An arginine on a loop of the target, a heme-binding protein, marks the site where a nanobody sits among helices, strands and loops. All structures and outcomes here come from computed predictions of interface quality, and none has been checked by experiment.

The target sequence is: MAISLDEANKIVAGAIAKANELNIKINVAVVDAGGRLLAFNRMDGAIWGGAYGSQGKAVASAAFGRSSGELQERSESPIMKGILSAEGGHGIPSQGGLPVRRNGVVDGAVGVGGGTSQEDEDCSAAGIATIS

The starting nanobody is: EVQLVESGGGLVQPGGSLRLSCAASGFTGRIYYMAWFRQAPGKEREFVAESQLSYITFYGASVVGRFTMSRDDSKNTVYLQMNSLRAEDTAVYYCAAEGGSSLSPEYDYWGQGTLVTVSS

The two are predicted to dock like this:
């Protein structure tokens, strides 16, 4: 089932709620299964470079159906570099993104930037939990 | 060697409950995704539930509201609490986990399965 706008907005709100709990400032992006943007918010005080980081982590997660943290260990491999280059360089295989997987199907992904790598992933997970 | 071992299957009356367990061993890193699948005789394997990290769970439409999946990361164990069981829930239940070595999303590891029979 595709991620609706209502679901994407819930994910964004949940990620930001977690960021507030952690006392960090984030960018959060939600993309569909094709890696196209559904929703995005940047918190006041978050670094604007994170707009690209959060979206890139989401794109990578959607493209591979895996967390961008799992991809990070292979980010320097020829196949990873080749795929991301062929995709257009938008995917960022760095921890902080998670696929939205439902019934074994990747319906999209969430990406977060602004905290530590683990904090970013925690925010993404908290966002997804709002629609589980 | 990575292993998944299911337990807790058995015979139960309609309306009853069972709790399945799946213990994971031999993993060297975090296990992001663990899932339950089931297969009835002559049918294709059916998705039941997936636990993503410790906090995110999704359910198949046929079991939502009746089954609850939970996870104990300290023991690398997932559970499936099956309530309000029906004859249609009769199947071999399989535990699966994603190993993370492939670039594609797939469950790399599968248990041997545990049989659940729901009959009066």
């Amino acid at each position: 089932m595709a991620i609706s706008l209502d679901e994407a907005n819930k994910i964004v709100a949940g990620a930001i709620a977690k960021a507030n709990e952690l006392n960090i400032k984030i960018n959060v992006a939600v993309v569909d299964a094709g890696g196209r943007l559904l929703a995005f918010n940047r918190m006041d005080g978050a670094i604007w470079g994170g707009a690209y980081g959060s979206q890139g982590k989401a794109v990578a997660s959607a493209a591979f159906g895996r967390s961008s943290g799992e991809l990070q260990e292979r980010s320097e491999s020829p196949i990873m570099k080749g795929i991301l280059s062929a995709e257009g360089g938008h995917g960022i295989p760095s921890q902080g993104g998670l696929p939205v997987r439902r019934n074994g199907v990747v319906d999209g992904a969430v990406g977060v930037g602004g905290g530590t790598s683990q904090e970013d992933e925690d925010c993404s997970a908290a966002g997804i939990a709002t629609i589980s | 060697e990575v292993q998944l071992v299911e337990s807790g299957g058995g015979l139960v009356q309609p309306g009853g409950s069972l709790r399945l367990s799946c213990a994971a061993s031999g993993f060297t890193g975090r296990i992001y995704y663990m899932a339950w699948f089931r297969q009835a005789p002559g049918k294709e394997r059916e998705f039941v539930a997936e636990s993503q990290l410790s906090y995110i769970t999704f359910y198949g439409a046929s079991v939502v509201g009746r089954f609850t999946m939970s996870r104990d990361d300290s023991k690398n164990t997932v559970y499936l609490q099956m309530n309000s069981l029906r004859a249609e829930d009769t199947a071999v239940y399989y535990c699966a986990a994603e190993g993370g070595s492939s670039l594609s999303p797939e469950y790399d590891y599968w248990g041997q399965g545990t049989l659940v029979t729901v009959s009066s």

Numbering runs sequentially along each chain, not by an antibody scheme. That arginine is the target's Arg66, which meets CDR3, the nanobody's third binding loop. Every mutation is in the binder, and each variant is built from and compared with the best design so far.

What happens with Tyr32Thr in CDR1, plus Ser101Asn and Ser102Asp in CDR3?

Result: The variant comes out behind in the prediction, with no reliable placement on the target. Tyr32 packs on the target's Ser67 and Glu70 and hydrogen-bonds to its Glu121, a reach threonine probably lacks. The two serines bond through their backbones to the target's Arg74 and Arg66, so replacing them may disturb the loop's shape.

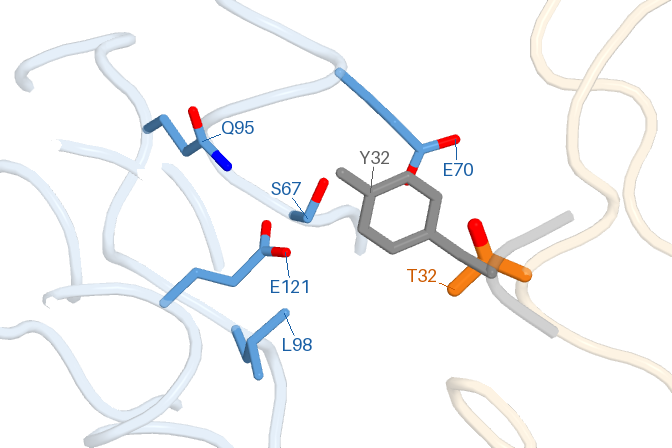
Tyr32Thr near the target's Ser67, Glu70 and Glu121, with the old side chain gray, the new one orange and target residues blue. Only one of the repeated predictions is pictured each time, with dashes for its possible hydrogen bonds; some don't hold up in repeat predictions, and the text doesn't count them.

How does CDR3 respond to Ser102Glu, Pro105Glu and Tyr107Asn?

Result: Predicted binding is reduced, and the pose is uncertain. The variant gives up a proline that rests on the target's Gly65 and a tyrosine that grazes its Arg101. Glutamates might seem suited to nearby arginines, but Ser102 holds the target's Arg66 through its backbone, and removing proline may loosen the loop.

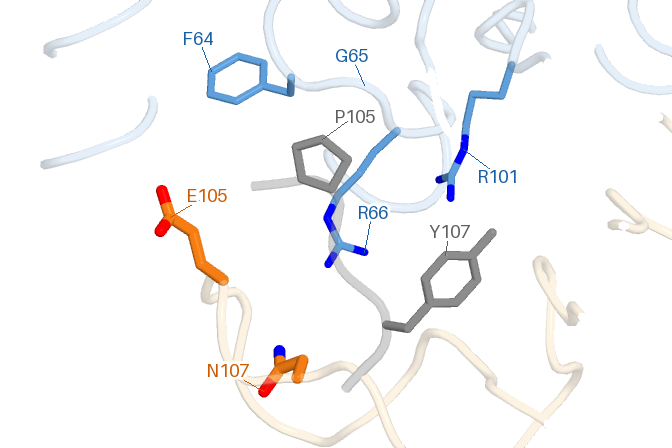
Pro105Glu and Tyr107Asn, laid onto the earlier design's pose, near the target's Gly65, Arg66 and Arg101.

What about Tyr32Gly in CDR1, with Ile56Val and Tyr59Leu in CDR2?

Result: This variant falls behind in the prediction and has no dependable pose. Glycine removes the side chain that reaches the target's Glu121, while valine shortens the one lying against its helix at Ala125 and Ile128. Either loss could matter more than that of Tyr59, which only brushes the target's Asn103.

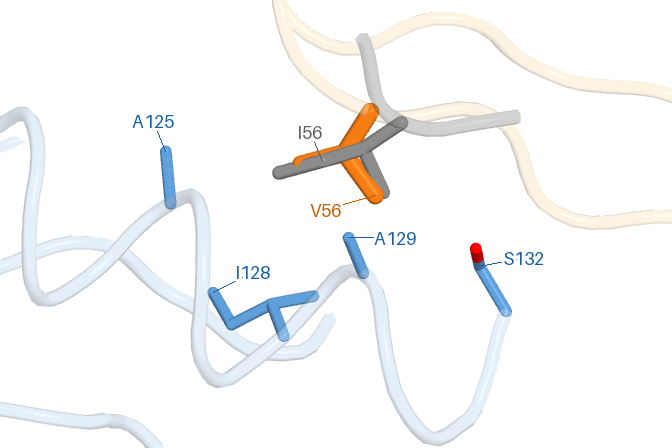
Ile56Val beside the target's Ala125 and Ile128.

What do Gln52Glu and Ile56Arg do in CDR2?

Result: Predicted binding drops, and the model cannot place the nanobody with confidence. Gln52 hydrogen-bonds to the backbone of the target's Arg101, and glutamate cannot donate such a bond. Arginine at 56 brings charge to the nonpolar patch at the target's Ala125 and Ile128, plausibly a poor match.

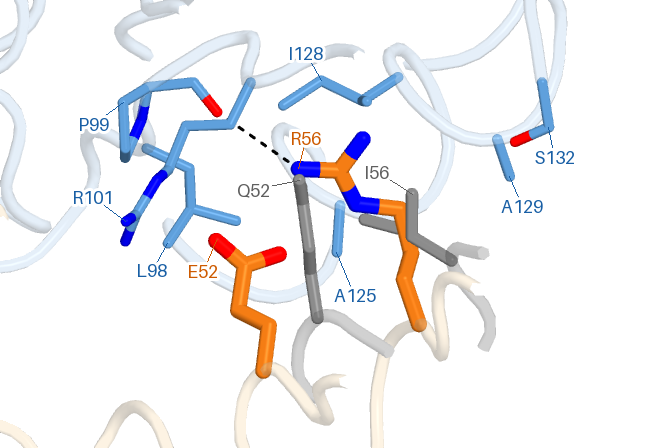
Gln52Glu and Ile56Arg near the target's Arg101, Ala125 and Ile128.

How do Ile31Pro and Tyr32Arg in CDR1 fare with Ser54Pro in CDR2?

Result: The variant comes out ahead in the prediction, and all three mutations are carried forward. Arg32 replaces tyrosine's packing and hydrogen bond with a salt bridge to the target's Glu121, while the binder's Arg30 loses its own bridge to that residue. Pro54 packs on the target's Ala125, where serine has no steady contact. Position 31 stays off the target, and the binder's Tyr33 leaves the target's Pro99. The new charge pair and packing may both help, as may stiffer loops.

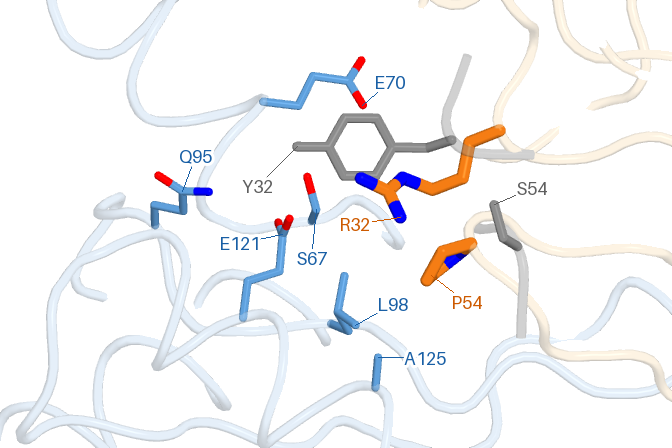
Tyr32Arg and Ser54Pro near the target's Glu70, Glu121 and Ala125.

What follows from Tyr59Ile in CDR2, with Ser101Tyr and Leu103Ile in CDR3?

Result: Predicted binding is reduced. Tyr101 loses serine's backbone hydrogen bond to the target's Arg74 and only skims its Arg66. Ile103 keeps leucine's packing on the target's Phe64 and Arg74 and adds a backbone bond to Arg66, but no longer reaches Ile79. Position 59 stays peripheral, so the CDR3 losses are the likelier cause.

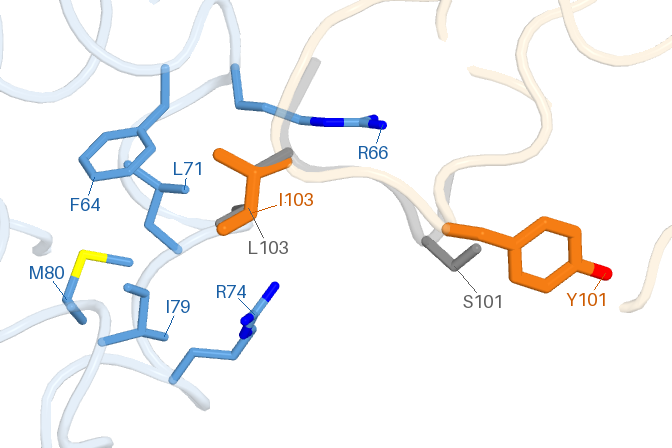
Ser101Tyr and Leu103Ile near the target's Phe64, Arg66, Arg74 and Ile79.

Where do Leu53Ile in CDR2 and Glu98Ile in CDR3 lead?

Result: Predicted binding is greatly improved, and both mutations are kept. Glu98 forms salt bridges with the target's Arg66 and Arg101, whereas Ile98 hardly meets them. Instead, the backbones of the binder's Gly99 and Pro105 gain hydrogen bonds to Arg66 and Arg101, respectively. The binder's Tyr55 also gains packing on the target's Ala125, while contacts with its Ala129 and Ile79 lapse.

In the starting design Glu98 lies close to the target's Glu70, so removing it may relieve repulsion and free the arginines for backbone partners. Position 53 has no steady contact before or after, though its share cannot be separated.

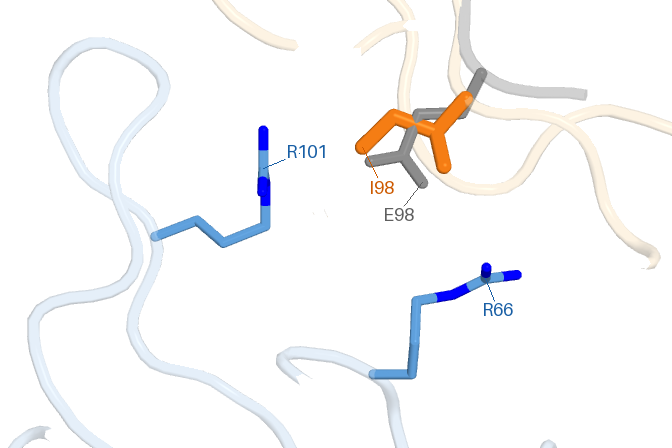
Glu98Ile beside the target's Arg66 and Arg101.

What is the effect of Tyr33Trp in CDR1 and Ser102Trp in CDR3?

Result: The variant lands far behind in the prediction. Trp33 packs on the target's Pro99 and Arg101, as tyrosine does at this stage. Trp102 trades serine's backbone bond to the target's Arg66 for packing on its Phe64, Leu71, Arg74, Ile79 and Met80. The binder's Gly99 loses its bond to Arg66, Ser101 switches from Arg74 to Arg66, and Leu103 leaves Arg74. The large ring appears to gain surface by disrupting the loop's existing fit.

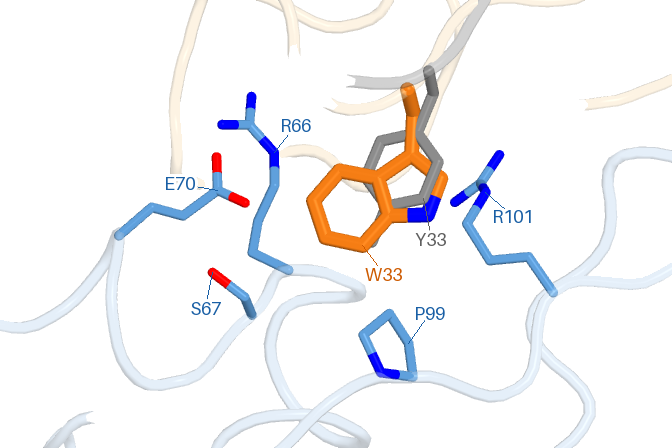
Tyr33Trp near the target's Pro99 and Arg101.

How does the design take Arg32His in CDR1 and Glu50Tyr in CDR2?

Result: Predicted binding falls sharply, with no trustworthy pose. Arg32 packs on the target's Glu70 and pairs with its Glu121, while Glu50 packs and pairs with its Arg101. Histidine is shorter and mostly neutral, and tyrosine is uncharged, so both salt bridges are probably forfeited.

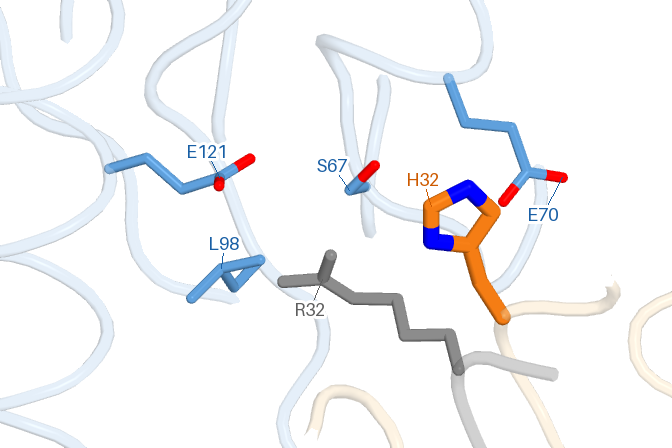
Arg32His near the target's Glu70 and Glu121.

What comes of Phe58Leu in CDR2 together with Ser102Glu in CDR3?

Result: This pair comes out well behind in the prediction, and its placement is unresolved. Phe58 spans the target's Arg101, Arg102, Ile128, Ile131 and Ser132, a surface leucine would likely cover less fully. Ser102, whose backbone bonds to the target's Arg66, is again replaced, so either mutation could be responsible.

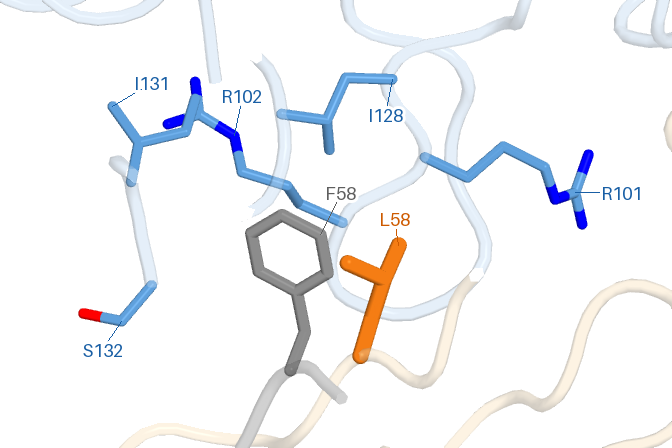
Phe58Leu among the target's Arg101, Arg102, Ile128, Ile131 and Ser132.

What do Gly99Asp and Leu103Tyr bring to CDR3?

Result: Predicted binding is much reduced. Asp99 retains the backbone bond to the target's Arg66. Tyr103 keeps leucine's packing on the target's Phe64 and Arg74, extends to Leu71, Ile79 and Met80, and hydrogen-bonds to Ser77. The binder's Phe58 loses the target's Ile131, but these contacts do not explain so large a drop.

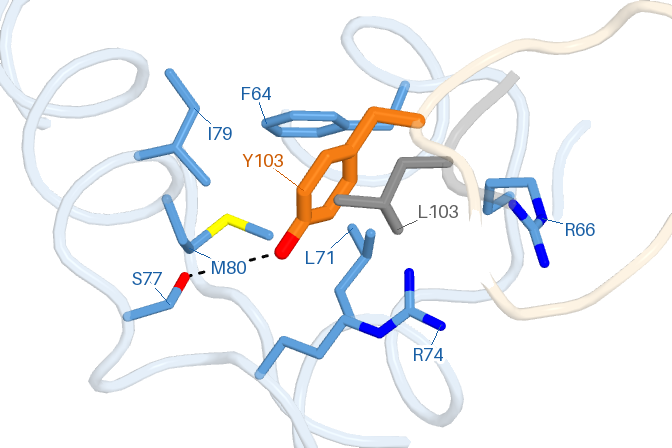
Leu103Tyr near the target's Phe64, Leu71, Arg74, Ser77, Ile79 and Met80.

How do Tyr55Pro in CDR2 and Gly99Ala in CDR3 compare?

Result: The prediction puts this variant ahead, and both mutations are carried forward. Tyr55 packs on the target's Ala125 and bonds to the backbone of its Ala126, while Pro55 has no lasting contact. However, the binder's neighboring Pro54 gains packing on the target's Leu98 and Glu121. Ala99 preserves the backbone bond to the target's Arg66. Both mutations restrict backbone motion, which may steady the loops in useful shapes.

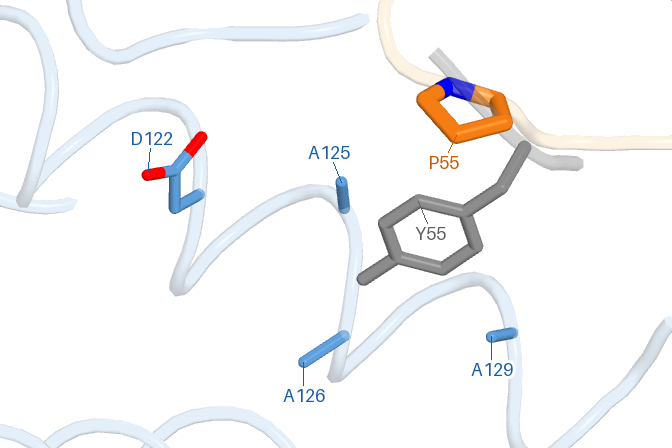
Tyr55Pro near the target's Ala125 and Ala126.

What happens when Tyr59Ile in CDR2 accompanies Pro105Tyr in CDR3?

Result: Predicted binding is reduced. Tyr105 bonds to the backbone of the target's Ala62 and Ala63 and packs from Ala63 to Gly65, but proline's backbone bond to the target's Arg101 disappears. The binder's Ser104 also loses the target's Arg66, Phe58 loses Ile131, and position 59 loses its faint touch on Asn103. The new contacts seemingly fail to repay the lost arginine bonds.

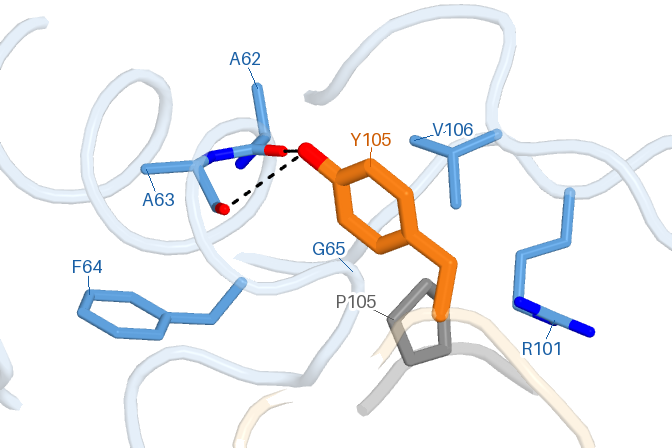
Pro105Tyr near the target's Ala62, Ala63, Phe64, Gly65 and Arg101.

How do Tyr33Phe, Thr57Ile and Ser102Phe, one in each binding loop, perform?

Result: They come out far behind in the prediction. In the best design so far, Tyr33 packs on the target's Arg66, Glu70 and Arg101 and hydrogen-bonds to Glu70 and the Ser67 backbone. Lacking the hydroxyl, Phe33 only packs on the target's Pro99 and Arg101. Phe102 covers the same patch as tryptophan and likewise gives up its backbone bond to Arg66, which the binder's Ser101 picks up. Position 57 still just brushes the target's Ser132, and the binder's Phe47, Glu50 and Pro54 each lose some packing. The lost hydroxyl and the bulk at 102 are both plausible causes.

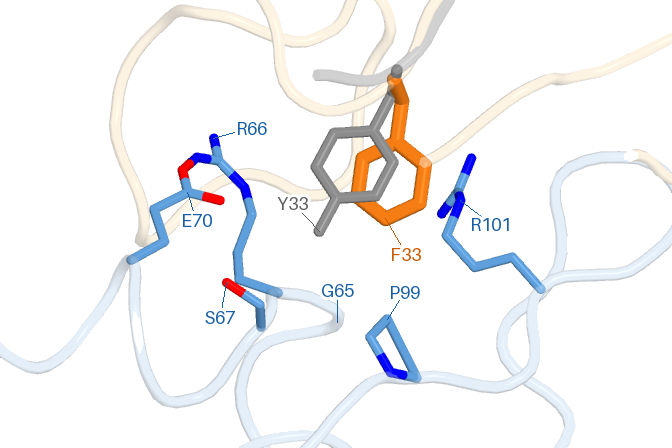
Tyr33Phe near the target's Arg66, Ser67, Glu70, Pro99 and Arg101.

What about Gln52Tyr in CDR2 with Asp108Asn in CDR3?

Result: Predicted binding is essentially unchanged, and neither mutation is kept. Gln52 now only grazes the target's Pro99 and Arg101, whereas Tyr52 packs on both and bonds to their backbones. The binder's Ile53 gains packing on the target's Leu98, Ala125 and Ile128. Meanwhile Arg32 loses its bond to the target's Ser67 and its packing on Glu70, and Pro54 leaves Leu98. Position 108 stays out of contact, and the gains and losses appear to cancel.

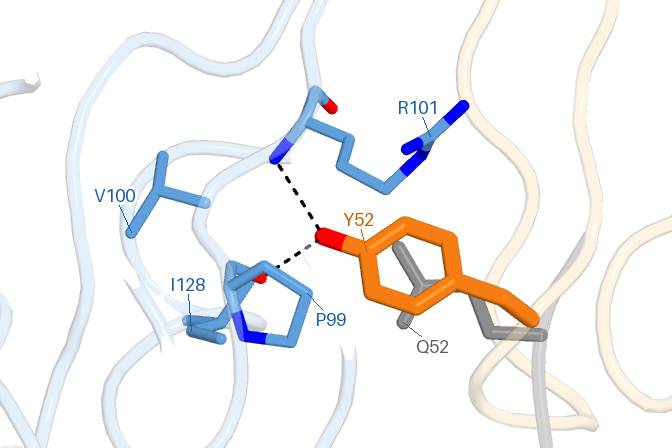
Gln52Tyr beside the target's Pro99 and Arg101.

The best design overall carries Ile31Pro, Tyr32Arg, Leu53Ile, Ser54Pro, Tyr55Pro, Glu98Ile and Gly99Ala. Its modelled interface is confident, and it comes out far ahead of the start in the prediction.

Its sequence is: EVQLVESGGGLVQPGGSLRLSCAASGFTGRPRYMAWFRQAPGKEREFVAESQIPPITFYGASVVGRFTMSRDDSKNTVYLQMNSLRAEDTAVYYCAAIAGSSLSPEYDYWGQGTLVTVSS

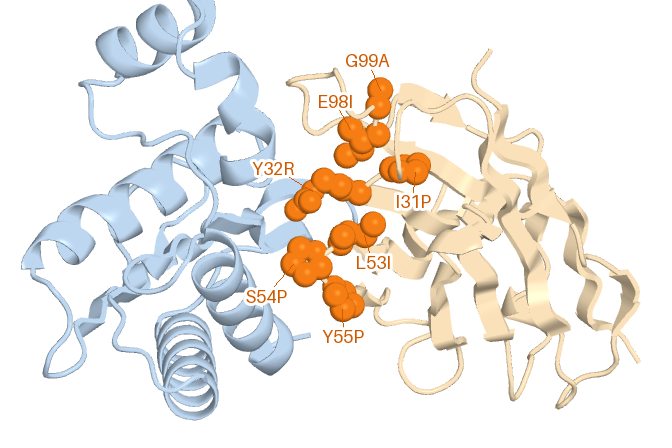
The final complex, with the target pale blue, the binder pale orange and side chains that differ from the start as orange spheres.

For this target, the predictions favor a CDR3 that offers its backbone to arginines. Binder positions 99, 102 and 104 meet the target's Arg66, position 101 meets its Arg74, and position 105 meets its Arg101. Alanine at 99, serines at 101 and 102, leucine at 103 and proline at 105 suit this arrangement, with nonpolar isoleucine at 98.

Elsewhere, they favor the binder's Arg32 against the target's Glu70 and Glu121, a hydroxyl-bearing Tyr33 beside Glu70, and Glu50 against the target's Arg101. The binder's Pro54, Ile56 and Phe58 supply nonpolar packing along the target's helix from Glu121 to Ile131.

The predictions disfavor variants with short or absent side chains at 32, charge at 56, acids at 102, or aromatic rings at 101, 102, 103 or 105. Because mutations always come in groups, each preference is an inference, but keeping the backbone bonds to the target's arginines appears more valuable than covering extra surface.